Editing an antibody Fv against a helix-turn-helix protein

The target is a helix-turn-helix domain-containing protein from Alicyclobacillaceae.

Target sequence: MTDELLDFKQAAEFLRVSDKVLMKLLQEENVPARKIGNQWRFSKQALINWIAEGNSRDYTKKMRDDT

Starting Fv, numbered sequentially along each chain: VH: QVQLQESGPGLVKPSETLSVTCTVSGGSIISRNAYWGWIRQPPGKGLEWIGSIFLFLDADYNPSLKSRVTISVDTSKNQFSLKLSSVTAADTAVYYCARIGLVVVYTSKPEITTPIDHWGQGTLVTVSS VL: DIQMTQSPSTLSASVGDSVTITCRASQSISSYLAWYQQKPGKAPKLLIYKASILHSGVPSRFSGSGSGTEFTLTISSLQPDDFATYYCQQDYSSPYTFGQGTKLEIK

All structures and effects described here come from computational prediction and may not reflect real binding.

The first candidate is heavy p.Phe56Ser, for which the predicted strength of binding grows. Phe56, in CDR-H2, only grazes target Glu28, and serine makes no lasting contact. Elsewhere, heavy Tyr35 gains a hydrogen bond to the target Leu15 backbone and packs against Arg16, so shedding a little-used ring may let the binder settle better. This candidate becomes the parent sequence, on which further edits are made.

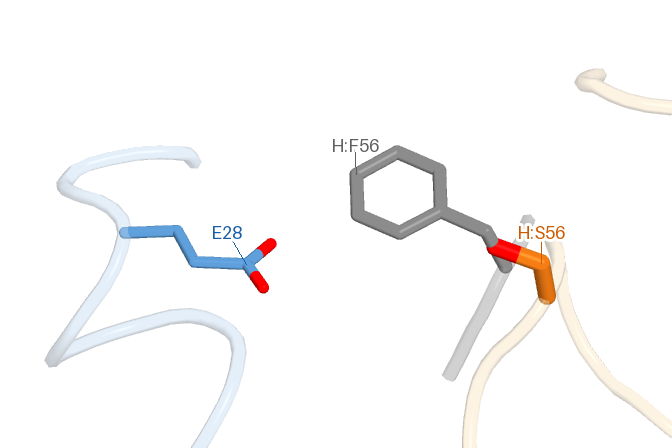
Heavy p.Phe56Ser near target Glu28, with the old side chain gray, the new one orange and target residues blue. Dashes in these pictures mark polar contacts in a single prediction; the text follows the consensus of the predictions, so the two can differ.

The heavy p.Leu57Val/p.Pro110Ala candidate's affinity is estimated to be far lower than that of the parent sequence. Leu57 in CDR-H2 lies against target Val21, Lys24 and Leu25, while Pro110 in CDR-H3 rests on target Ile48 and forms a backbone hydrogen bond with Lys44. With both side chains shortened, no reliable binding arrangement emerges. Either edit could be responsible, and neither is kept.

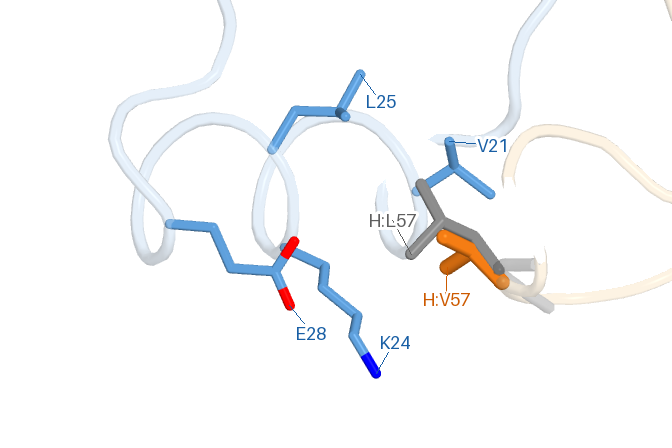
Heavy p.Leu57Val with target Val21, Lys24, Leu25 and Glu28.

With heavy p.Val104Phe, the binder is expected to rank far below the parent sequence. Val104 in CDR-H3 makes a hydrophobic contact with target Ile48, but the phenylalanine version cannot be placed on the target with confidence. Since both residues are nonpolar, the ring's size or shape is the probable obstacle. Valine stays.

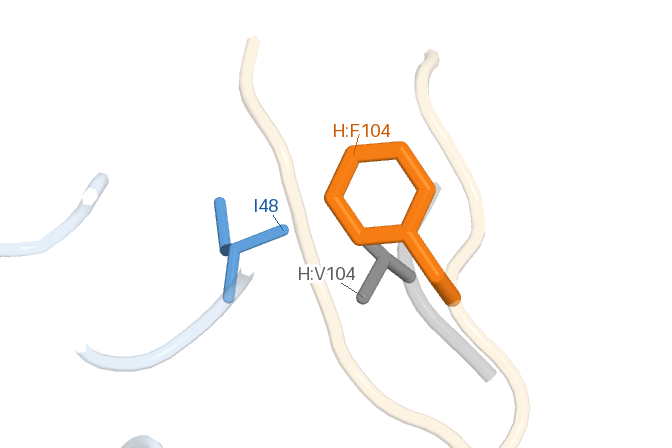
Heavy p.Val104Phe beside target Ile48.

Introduced into the parent sequence, heavy p.Thr114Lys produces a predicted loss in binding. Thr114 in CDR-H3 sits against target Arg16. Lysine preserves that contact and adds a hydrogen bond to the Arg16 backbone, but heavy Tyr35 loses its bond to target Leu15 and its packing on Arg16. A long, positive side chain beside an arginine may disturb more than it contributes. The edit is dropped.

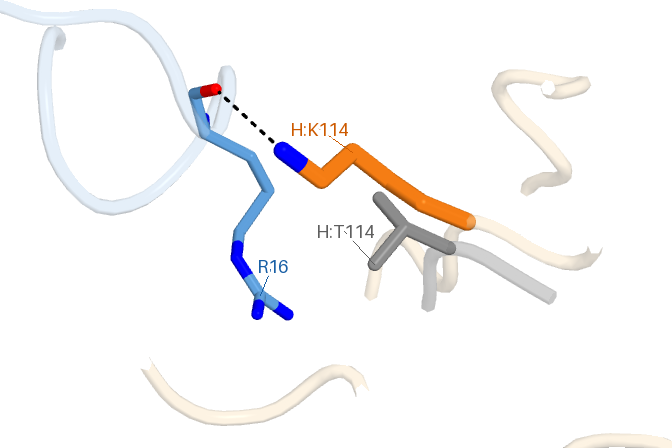
Heavy p.Thr114Lys beside target Arg16.

For heavy p.Asp58Tyr/p.Ile112Phe, the modelled strength of binding shrinks. Asp58 in CDR-H2 forms salt bridges with target Lys20 and Lys24, whereas uncharged tyrosine leans on Val21. In CDR-H3, Phe112 retains isoleucine's contacts with target Phe14, Leu15 and Arg16 and also reaches Ile48 and Ile51. The binder shifts: heavy Leu102 meets target Arg16, but heavy Phe54 leaves Trp50 and heavy Leu57 leaves Val21. The added packing may not repay the lost charge pairing, and the pair is discarded.

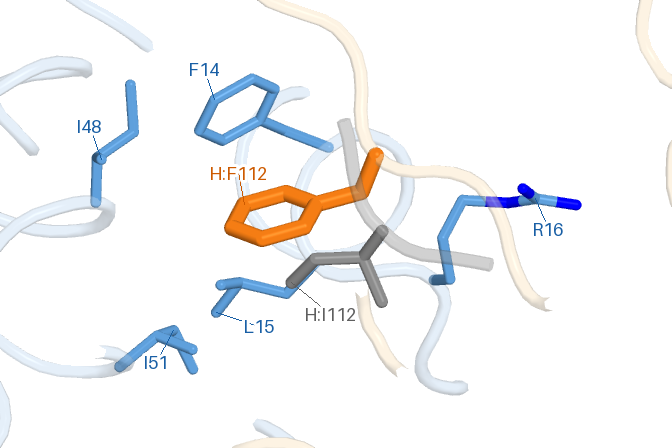
Heavy p.Ile112Phe with target Phe14, Leu15, Arg16, Ile48 and Ile51.

The heavy p.Leu57Lys candidate's affinity is computed to be far below that of the parent sequence. Leucine's packing on target Val21, Lys24 and Leu25 gives way to a complex too uncertain to interpret. This edit isolates position 57, and suggests that a largely nonpolar patch bordered by a lysine is a poor home for a positive charge. Leucine is retained.

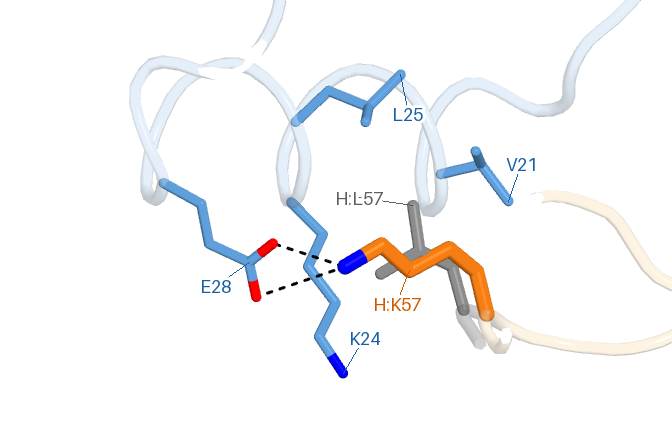
Heavy p.Leu57Lys with target Val21, Lys24, Leu25 and Glu28.

With heavy p.Asp58Ser/p.Tyr106Trp, the binder is predicted to rank below the parent sequence. Serine gives up the salt bridges and only brushes target Lys20 and Val21. Trp106 in CDR-H3 packs against target Ile48, which tyrosine scarcely reaches, but the binder moves, separating heavy Tyr35 from target Arg16 and heavy Leu57 from Val21. The missing charge is again a plausible cause, though the tryptophan may contribute. Neither edit is adopted.

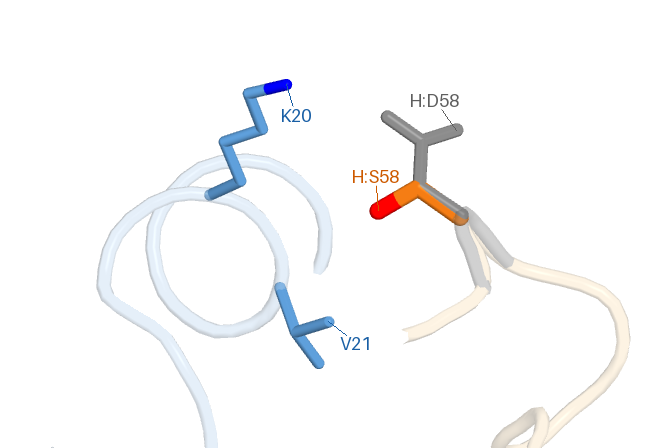
Heavy p.Asp58Ser near target Lys20 and Val21, with the earlier binder superimposed on the new pose.

Adding heavy p.Ile30Leu/p.Thr113Val to the parent sequence yields a predicted gain in binding. Position 30 in CDR-H1 has no persistent target contact with either residue, and position 113 in CDR-H3 only skims target Arg16 before and after. Heavy Pro110 gains packing against target Lys44, perhaps through a small loop adjustment, but the edited residues' own contacts do not explain the result. Both edits enter the parent sequence.

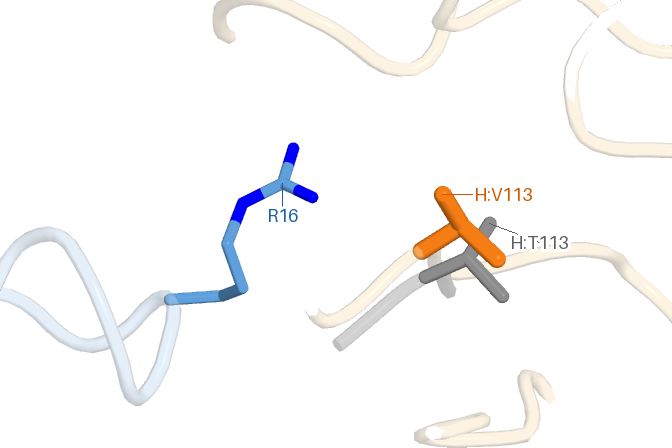
Heavy p.Thr113Val near target Arg16.

For heavy p.Leu57Pro/p.Pro110Val, the expected strength of binding falls sharply. Leu57 normally covers target Val21, Lys24 and Leu25, and Pro110 lies on Lys44 and Ile48; the candidate has no dependable bound position. Proline restricts the backbone, so adding it to one loop and removing it from another could reshape both. The pair is rejected.

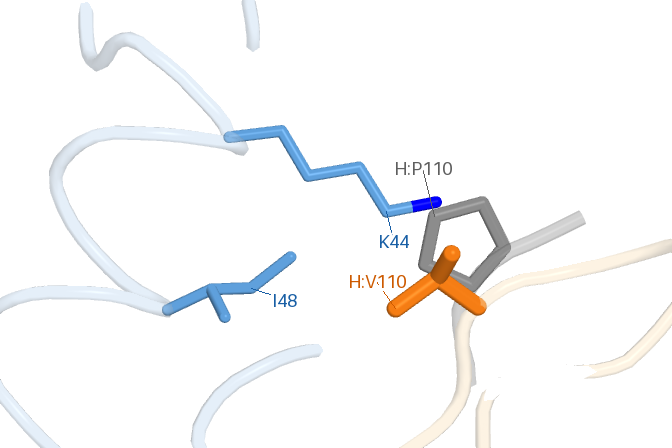
Heavy p.Pro110Val with target Lys44 and Ile48.

The heavy p.Arg32Lys candidate's affinity is estimated to be lower than that of the parent sequence. Arg32 in CDR-H1 hydrogen-bonds to the target Trp50 backbone and packs against Trp50 and Gly54. Lysine keeps these contacts, adds bonds to the Gly54 and Asn55 backbones and packs on Asn55 and Ser56, while the binder shifts and heavy Ile112 meets target Ile51. These gains leave the decline unexplained, although arginine's flat guanidinium group may fit this surface better. Arginine stays.

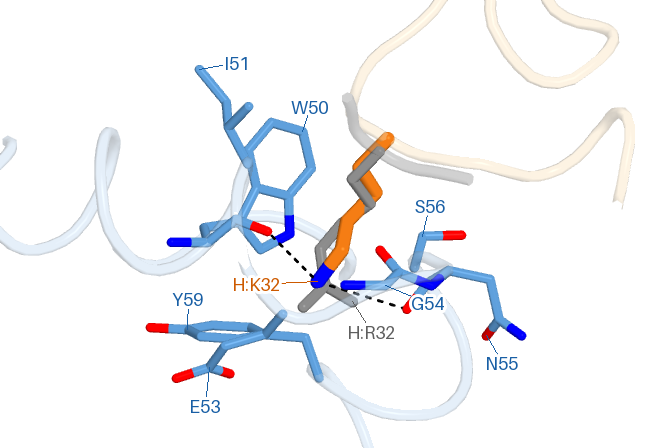
Heavy p.Arg32Lys with target Trp50, Ile51, Glu53, Gly54, Asn55, Ser56 and Tyr59.

With heavy p.Phe54Tyr/p.Ala59Pro, the binder is expected to rank above the parent sequence. In CDR-H2, Phe54 packs on target Val17 and Trp50, and tyrosine exchanges Trp50 for Leu25. Position 59 makes no steady contact as either residue, though proline could stiffen the loop. Heavy Arg32 also gains contact with target Ile51, and heavy Ile112 with Leu15. The credit cannot be divided, and both edits are carried forward.

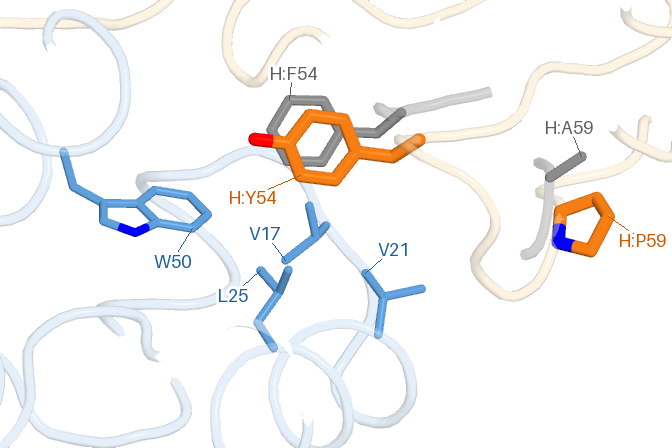
Heavy p.Phe54Tyr/p.Ala59Pro with target Val17, Val21, Leu25 and Trp50.

Introduced together, heavy p.Leu57Pro and light p.Tyr92Gly produce a large predicted loss in binding. The parent sequence has Leu57 on its usual patch and a backbone hydrogen bond from Tyr92, in CDR-L3, to target Arg16. The candidate gives no trustworthy complex. Glycine could loosen its loop, but losing Leu57 may be explanation enough. The parent sequence is unchanged.

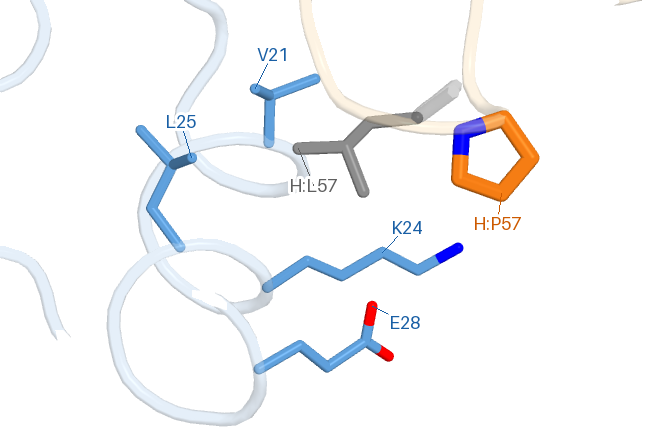
Heavy p.Leu57Pro superimposed on the earlier pose, with target Val21, Lys24, Leu25 and Glu28.

For heavy p.Tyr54Trp/p.Asp58Ala, the computed strength of binding declines. Tryptophan adds target Val21 and Trp50 to tyrosine's contacts with Val17 and Leu25, while alanine touches Lys20 but cannot form salt bridges. Heavy Asn33, Ile112 and Thr114 lose their packing on target Asn55, Leu15 and Arg16, respectively. Lost charge, added bulk or both may be at work, and the edits are set aside.

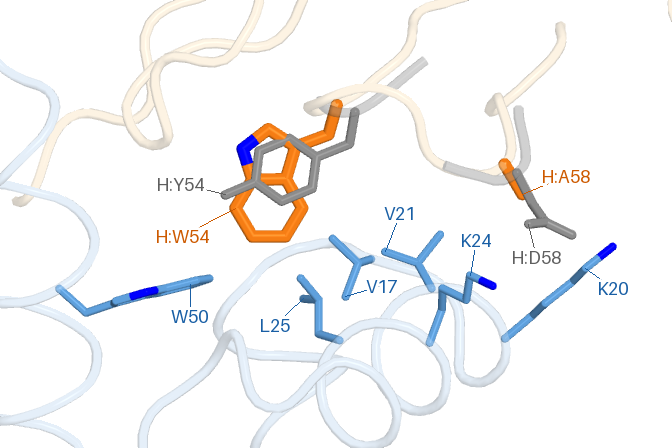
Heavy p.Tyr54Trp/p.Asp58Ala with target Val17, Lys20, Val21, Lys24, Leu25 and Trp50.

The heavy p.Tyr35Phe candidate's affinity is estimated to be higher than that of the parent sequence. Tyr35 in CDR-H1 hydrogen-bonds to the target Arg16 backbone; phenylalanine, lacking the hydroxyl, packs against Arg16 and Val17 instead. Burying a polar group costs its interactions with water, so close nonpolar contact may be worth more here than the bond. The edit joins the parent sequence.

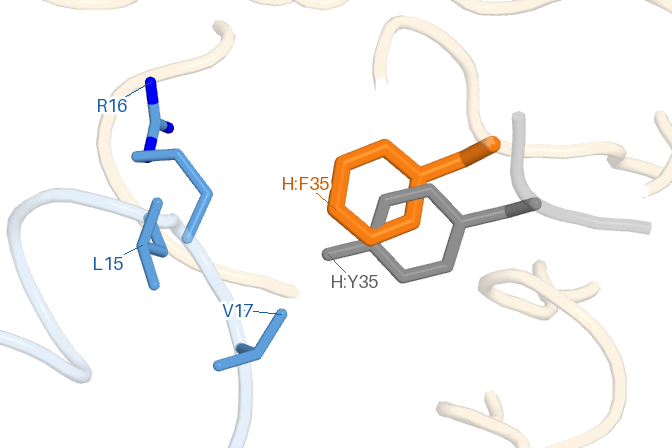
Heavy p.Tyr35Phe with target Leu15, Arg16 and Val17.

With heavy p.Asn33Tyr, the binder is predicted to rank below the parent sequence. Asn33 in CDR-H1 both touches and hydrogen-bonds to target Asn55. Tyrosine does the same and also reaches Gly54, so the contacts do not account for the loss; the ring may simply be harder to accommodate. Asparagine remains.

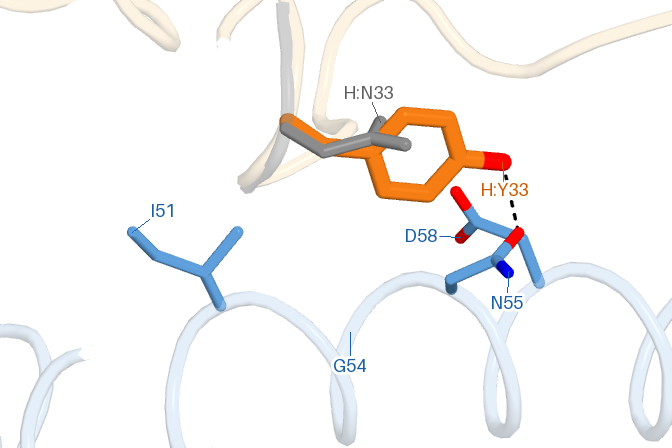
Heavy p.Asn33Tyr with target Ile51, Gly54, Asn55 and Asp58.

Introduced into the parent sequence, light p.Asp91Leu produces essentially no net change in predicted binding. This CDR-L3 position bonds to target Arg16 through its backbone, which leucine does equally, probably explaining the tolerance. Heavy Ile112 loses its own backbone bond to Arg16, and the edit is not kept.

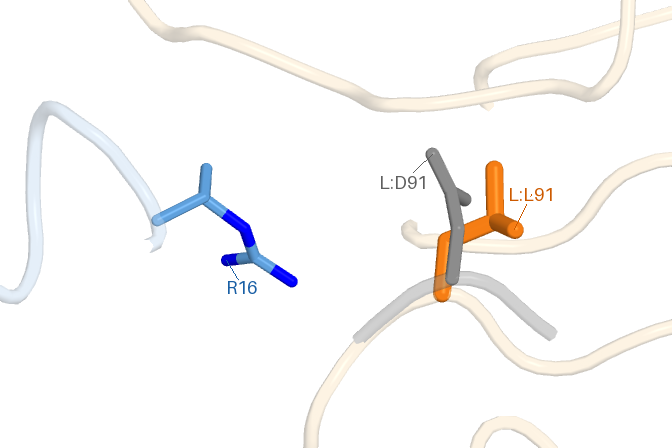
Light p.Asp91Leu beside target Arg16.

The best design carries heavy p.Ile30Leu/p.Tyr35Phe/p.Phe54Tyr/p.Phe56Ser/p.Ala59Pro/p.Thr113Val and the original light chain. It is predicted to bind far better than the starting Fv, with a confidently modelled interface.

Final sequence: VH: QVQLQESGPGLVKPSETLSVTCTVSGGSILSRNAFWGWIRQPPGKGLEWIGSIYLSLDPDYNPSLKSRVTISVDTSKNQFSLKLSSVTAADTAVYYCARIGLVVVYTSKPEIVTPIDHWGQGTLVTVSS VL: DIQMTQSPSTLSASVGDSVTITCRASQSISSYLAWYQQKPGKAPKLLIYKASILHSGVPSRFSGSGSGTEFTLTISSLQPDDFATYYCQQDYSSPYTFGQGTKLEIK

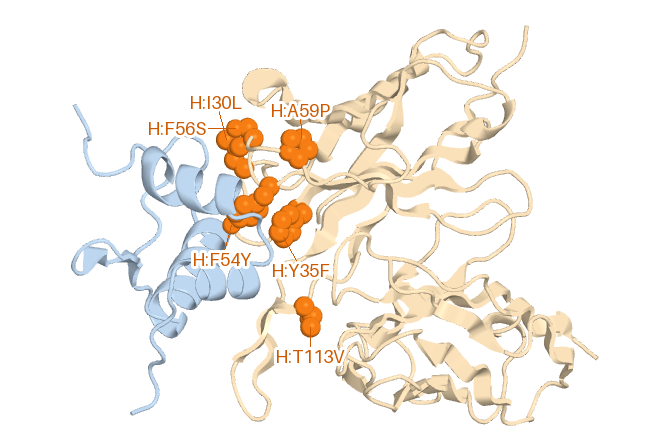
The final complex, with the target pale blue, the binder pale orange and side chains that differ from the start as orange spheres.

The predictions favor a binder that surrounds target Arg16, with packing from heavy Phe35, Ile112 and Thr114 and light Tyr32, and backbone hydrogen bonds from heavy Ile112 and light positions 91 and 92. Heavy 35 is best as a nonpolar ring, and heavy 114 does better with threonine than lysine.

Along the target helix from Lys20 to Leu25, the models prefer leucine at heavy 57, tyrosine at 54 alongside proline at 59, a small residue at 56, and aspartate at 58 to pair with the lysines, although Asp58 is never replaced alone. Target Ile48 suits the compact heavy Val104 and Pro110, while the stretch from Trp50 to Asn55 suits heavy Arg32 and Asn33.

The changes to avoid are replacing heavy Leu57, putting a large ring at heavy 104, removing the charge at heavy 58, and pursuing extra contacts for their own sake, since several candidates touch more of the target at an edited position yet are predicted to bind less well.